Student: The target is a winged helix-turn-helix transcriptional regulator from an unclassified Romboutsia, possibly just one domain of it: MKVNINVLGLDVNRDIDEIRIYHLIMQLIYKYDELEVSVALRELAEYTNLSLKKVRRIVDKLEQMEIIEIKRGKGKGSANTYKLKMD

The starting binder is this nanobody: QVQLQESGGGLVQAGGSLRLSCAASGHTSSLRIMGWFRQAPGKEREFVGAINLRDGSTSYADSVKDRFTISRDNAKNTVYLEMNNLKPEDTAVYYCAAGLFVLEGKDPWKYYDYWGQGTQVTVSS

Here is the predicted structure of the unmutated complex.
């Protein structure tokens, strides 16, 4: 798998929580041998011990940085589907 | 590193009730979800229902939603499947499964990391 160079825009001190969320998404995708993973924001928040509001901002930031792709779930509380964005 | 043991299967007449148990042992603190699947002879494995181990929320397949209930005893890492108003089509081997993550997808069995040996449930007419 190639490393997406946009990940280099994350600073290890300033963006530690972004790096943690990205790592979890990557881990889930590879653990289950999938091209994508569907998981609710609340589950991501619980696994990382971050607030739901912060996790929402982080996944939006990772999408804006073209690190991940997001297919939004339908309705409140629905799982989003995440893919790693390739170069 | 986690072992699951089902019990409580058996023969029951249609309309009857049965309660299955699944005891988890080993490194159980990392488990986030436990669920029940079933497989009838000549058919594919079917999702029955699951319980989120953190908040206790449950989900069920449509075919069992009004008849089956999943509950949990956190002190013993045991989950139960209470089956009521049993029908001959409920006849199957019932499997307990446990997962490290709560995920969604087309084939929900893929997201369970540990599996029991299964227990036979037979519903006679």
């Amino acid at each position: 798998m190639k490393v997406n160079i946009n990940v280099l825009g994350l600073d290890v001190n300033r963006d530690i929580d972004e790096i943690r969320i990205y790592h979890l998404i990557m881990q889930l995708i590879y653990k289950y041998d999938e091209l994508e993973v569907s998981v609710a924001l609340r589950e991501l928040a619980e696994y990382t011990n971050l607030s739901l509001k912060k996790v929402r901002r982080i996944v939006d930031k990772l999408e804006q940085m073209e690190i991940i792709e997001i297919k939004r779930g339908k309705g409140k509380g629905s799982a989003n589907t995440y893919k790693l964005k390739m170069d | 590193q986690v072992q699951l043991q089902e019990s409580g299967g058996g023969l029951v007449q249609a309309g009857g009730s049965l309660r299955l148990s699944c005891a988890a042992s080993g490194h159980t603190s990392s488990l986030r979800i436990m669920g029940w699947f079933r497989q009838a002879p000549g058919k594919e494995r079917e999702f029955v229902g699951a319980i989120n181990l953190r908040d206790g929320s449950t989900s069920y397949a449509d075919s069992v939603k009004d008849r089956f209930t999943i509950s949990r005893d956190n002190a013993k890492n045991t989950v139960y499947l209470e089956m009521n108003n049993l029908k001959p089509e409920d006849t199957a081997v019932y499997y307990c499964a446990a997962g490290l993550f709560v995920l969604e997808g087309k084939d929900p069995w893929k997201y369970y990391d540990y599996w029991g040996q299964g227990t036979q449930v037979t519903v006679s007419s």

How does it sit?

Tutor: Numbering runs sequentially along each chain, without an antibody scheme. The binder's CDR3 lies against target helix residues L28, K31, Y32 and Y47, and reaches the strand at V37 to V39. CDR1 and CDR2 face the target's charged helix residues R42, E43 and E46. All structures and binding changes here are computed, not measured. Each candidate is compared with the reference, the best design so far.

Student: What does R54S do in the binder's CDR2?

Tutor: R54 rests against the target's E46. With serine, predicted binding is essentially unchanged. S54 hardly reaches E46, which suggests that this packing contributes little. The starting design remains the reference.

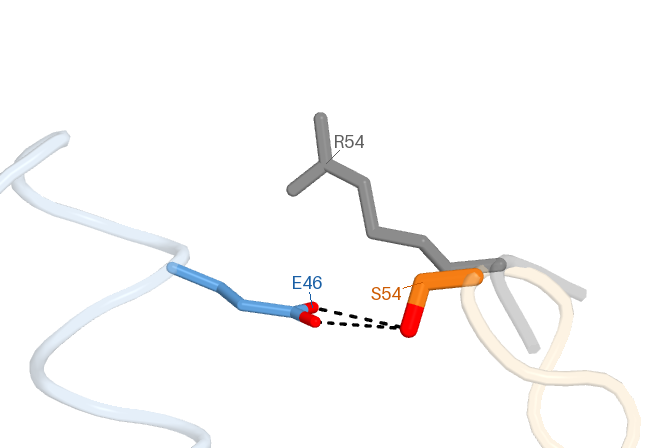
R54S beside target E46, with the old side chain gray, the new one orange and target residues blue. These views use one predicted model apiece and draw its polar contacts as dashes; some don't hold up in repeat predictions, and the text doesn't count them.

Student: And R32N, in CDR1?

Tutor: The binder's R32 forms salt bridges with target E43 and E46 and leans on Y47. The modelled interaction gets weaker, so arginine stays. No reliable pose emerges for this candidate, but a short, neutral asparagine presumably cannot replace a long, positive side chain beside those glutamates.

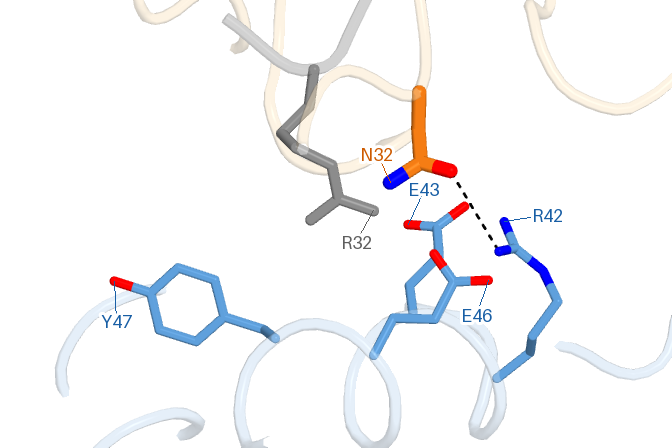
R32N with target R42, E43, E46 and Y47.

Student: What about N52H, in CDR2?

Tutor: N52 only grazes the target's R42 and E43. Histidine improves predicted binding, and this candidate becomes the reference. H52 itself just brushes E43, so the contacts don't explain the gain.

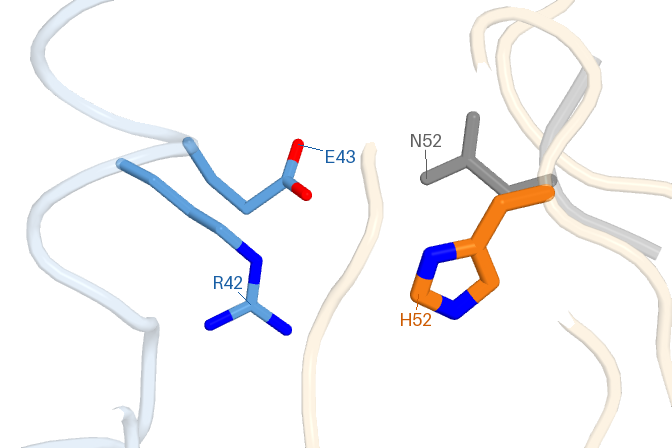
N52H near target R42 and E43.

Student: Suppose we add D55Y in the same loop.

Tutor: D55 pairs with target R42 in the starting design, but has no stable contact in the current reference. The candidate comes out ahead in the prediction, and Y55 is carried forward with H52. The tyrosine lightly touches target E43 and E46. Removing a negative charge near those glutamates may help, though such faint contacts leave the reason uncertain.

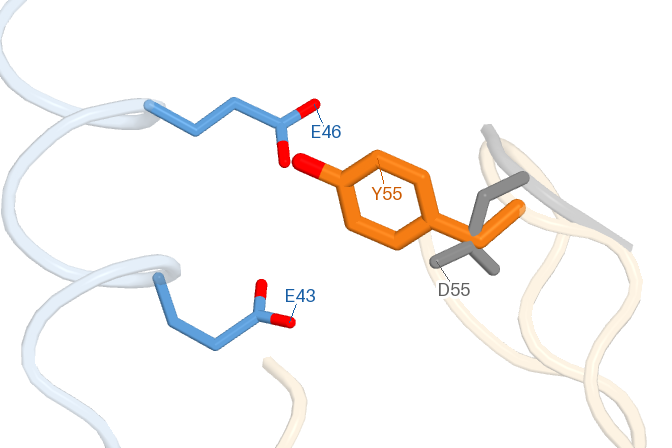
D55Y near target E43 and E46.

Student: How does K110D fare in CDR3?

Tutor: The binder's K110 makes a salt bridge with E34, in a target loop. Aspartate is predicted to diminish binding sharply, and lysine is kept. The candidate has no dependable pose to inspect, but reversing the charge probably turns attraction to E34 into repulsion.

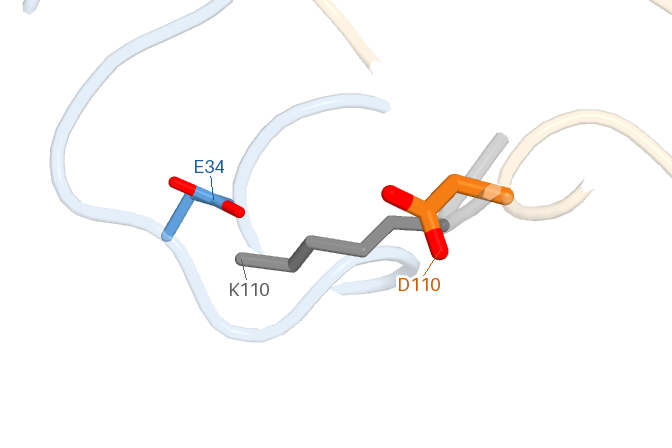
K110D with target E34.

Student: What happens with F101W, also in CDR3?

Tutor: F101 nestles among the target's L28, K31, Y32 and Y47. Tryptophan makes a much poorer predicted binder, so the reference stands. W101 still meets L28, Y32 and Y47, and reaches L24, but loses K31. The larger ring probably has to sit differently in a space that suits phenylalanine. Touching a new residue doesn't guarantee a better fit.

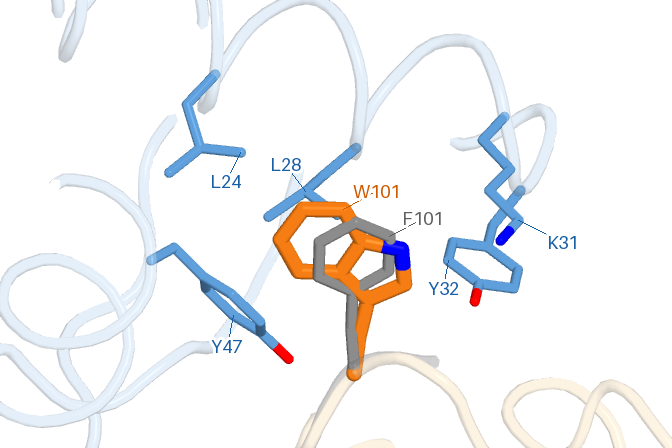
F101W among target L24, L28, K31, Y32 and Y47.

Student: Back in CDR2, what about R54K?

Tutor: In the current reference, R54 both lies against target E46 and forms a salt bridge with it. Predicted binding stays about level, and R54 is retained. Lysine reproduces both interactions. Since serine also makes little difference in the starting design, this position seems tolerant.

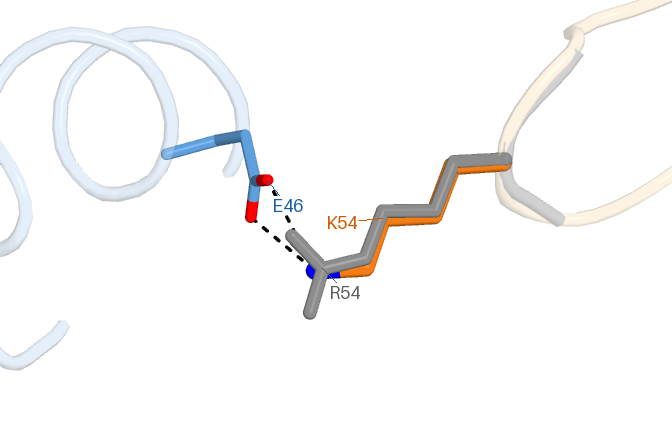
R54K beside target E46.

Student: What does Y111A do in CDR3?

Tutor: The binder's Y111 lies against target Y32 and hydrogen-bonds to E34. Predicted binding is greatly reduced, and the edit is dropped. Alanine scarcely reaches Y32 and has no hydroxyl to offer E34. The ring and hydroxyl go together, so we can't tell which loss matters more.

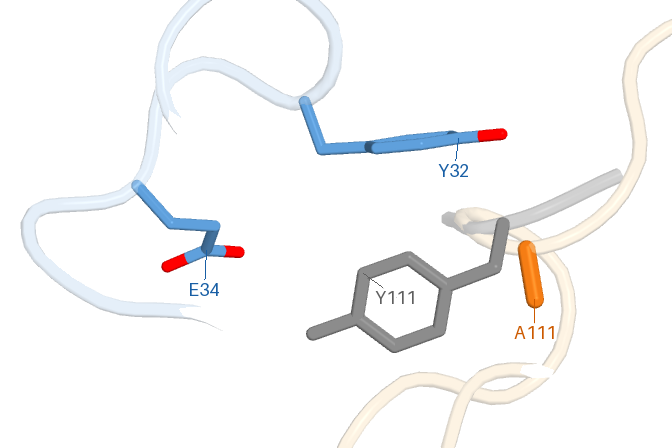
Y111A with target Y32 and E34.

Student: And D113Q, further along that loop?

Tutor: D113 forms a salt bridge with target K31 and a hydrogen bond with Y32. This candidate falls behind in the prediction, so aspartate stays. Q113 makes only glancing contact with K31, and the binder's F101 also loses its packing against that lysine. The aspartate may help hold K31 where the phenylalanine can rest on it.

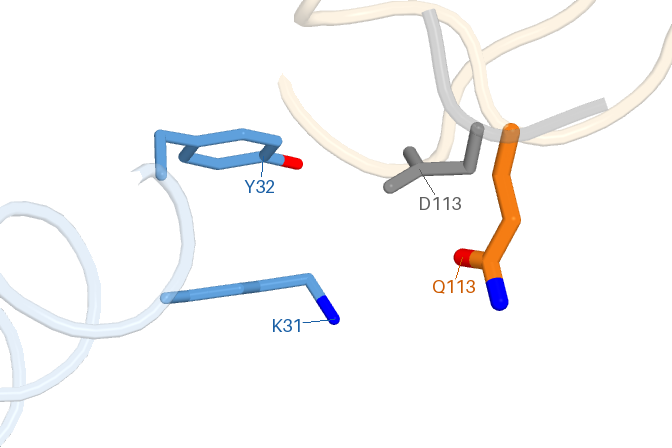
D113Q with target K31 and Y32.

Student: How about R32I in CDR1?

Tutor: In this reference, the binder's R32 pairs with target E46 and rests on Y47. Isoleucine weakens the modelled interaction and isn't adopted. It merely skims E43, E46 and Y47. A short, branched hydrocarbon apparently supplies neither the charge for the glutamate nor the reach to pack well on the tyrosine.

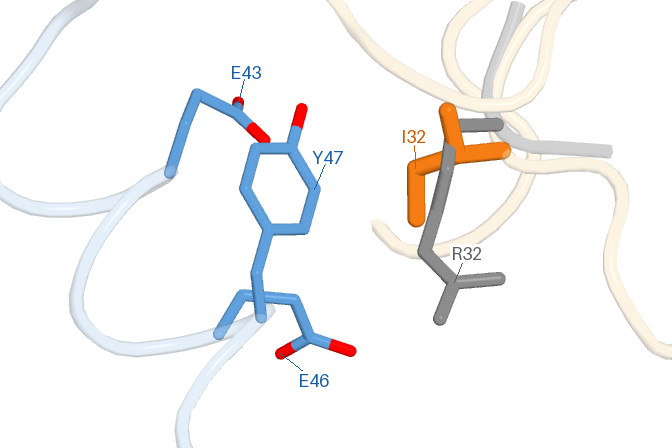
R32I with target E43, E46 and Y47.

Student: And R32L, replacing that same arginine on E46 and Y47?

Tutor: Predicted binding drops steeply, so R32 remains. Leucine keeps only a faint touch on target E43. The contacts don't clearly explain why it fares worse than isoleucine, but asparagine, isoleucine and leucine all lack arginine's length and positive charge, which is the likely common problem.

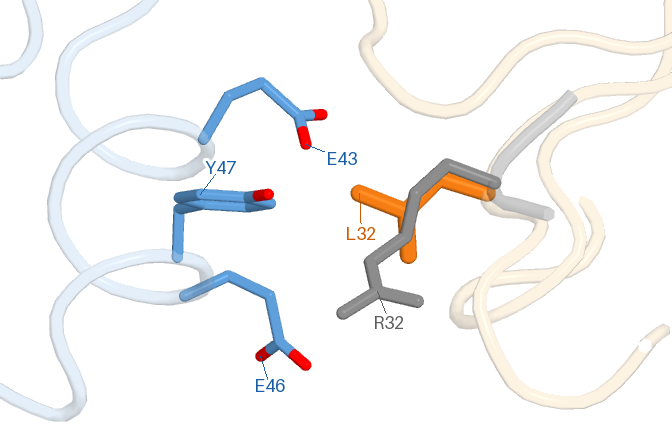
R32L with target E43, E46 and Y47.

Student: What if D113N replaces the binder aspartate that holds target K31 and Y32?

Tutor: The modelled interaction gets much weaker, and the reference is unaltered. Asparagine is nearly the same shape and preserves the hydrogen bond to Y32, yet the salt bridge to K31 is gone. Together with glutamine, that points to the negative charge as the important feature. Why asparagine costs more than glutamine is unclear.

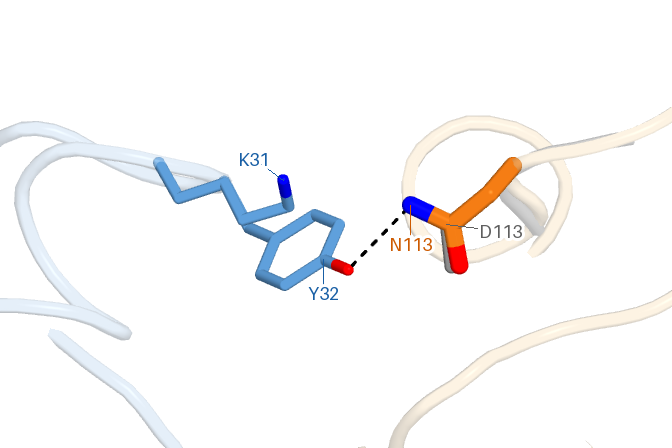
D113N with target K31 and Y32.

Student: What does Y111G do, at the binder tyrosine touching target Y32 and E34?

Tutor: It comes out far behind in the prediction, and tyrosine is kept. The pose is too uncertain to describe. Like alanine, glycine removes the ring and hydroxyl, the probable cause in both cases, and it may also loosen the loop.

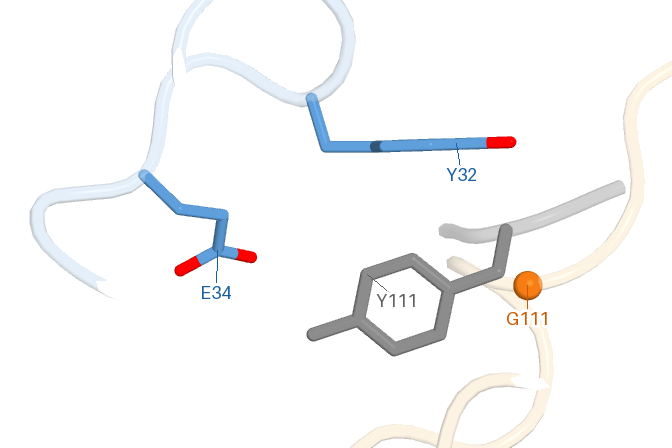
Y111G with target Y32 and E34.

Student: What about L103Y in CDR3?

Tutor: The binder's L103 tucks against target Y32 and the strand residues V37 and V39. With tyrosine it is a far poorer predicted binder, so leucine stays. There is no trustworthy pose, but a bulky ring with a polar tip may not fit this hydrophobic spot between helix and strand.

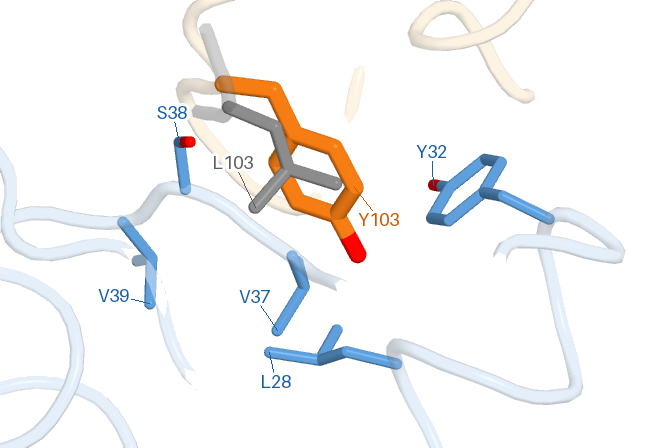
L103Y with target L28, Y32, V37, S38 and V39.

Student: And F101T, where the binder's ring meets target L28, K31, Y32 and Y47?

Tutor: Threonine is predicted to diminish binding greatly, and is set aside. T101 hydrogen-bonds to Y32 and still contacts Y47, but loses L28 and K31. The binder's D113 also gives up its own hydrogen bond to Y32. A small polar residue seems to underfill a space where tryptophan is too bulky.

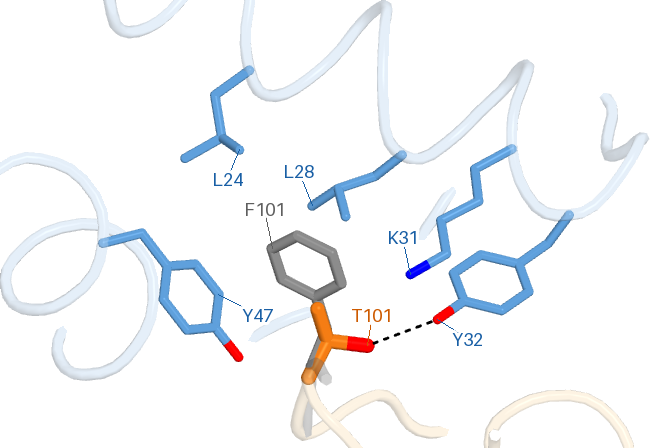
F101T among target L24, L28, K31, Y32 and Y47.

Student: What does S57E do in CDR2?

Tutor: S57 has no persistent contact with the target. Glutamate is predicted to boost binding, and this candidate becomes the reference. E57 forms a salt bridge with target R42. Its length and negative charge probably let it engage that arginine without sacrificing any contact made by the serine.

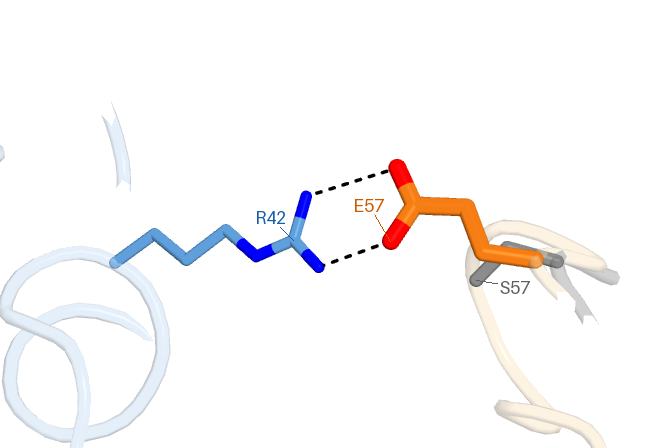
S57E with target R42.

Student: Which design is best overall?

Tutor: The one carrying N52H+D55Y+S57E, a far better predicted binder than the start: QVQLQESGGGLVQAGGSLRLSCAASGHTSSLRIMGWFRQAPGKEREFVGAIHLRYGETSYADSVKDRFTISRDNAKNTVYLEMNNLKPEDTAVYYCAAGLFVLEGKDPWKYYDYWGQGTQVTVSS

Its modelled interface is confident. In this combination, the binder's H52 packs against target E43 and hydrogen-bonds to it, while Y55 rests on R42 and E57 pairs with that same arginine. The contacts of H52 and Y55 differ from those seen when each is introduced, so they seem to depend on their neighbours.

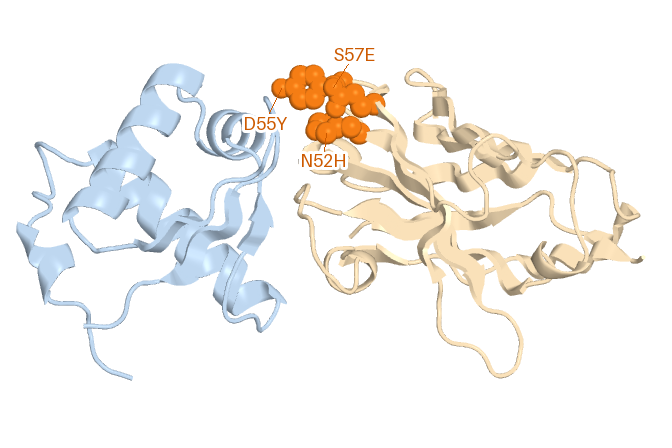
The whole final complex, with the target pale blue, the binder pale orange and side chains that differ from the start as orange spheres.

Student: So what does this target want from a binder?

Tutor: The predictions favor a closely fitted CDR3: phenylalanine at binder position 101 among target L28, K31, Y32 and Y47, leucine at 103 against Y32, V37 and V39, and tyrosine at 111 against Y32 and E34. The binder's V102 and E104 add backbone hydrogen bonds to target Y47 and S38, though neither is varied here.

Around that core, they favor complementary charges: binder R32 for target E46, K110 for E34, D113 for K31 and E57 for R42. The predicted gains all come from CDR2 positions with little or no contact when edited, where histidine at 52, tyrosine at 55 and glutamate at 57 are preferred. Position 54 tolerates serine or lysine.

They advise against larger rings at binder positions 101 and 103, small side chains at 101 and 111, neutral replacements at 32 and 113, and a reversed charge at 110.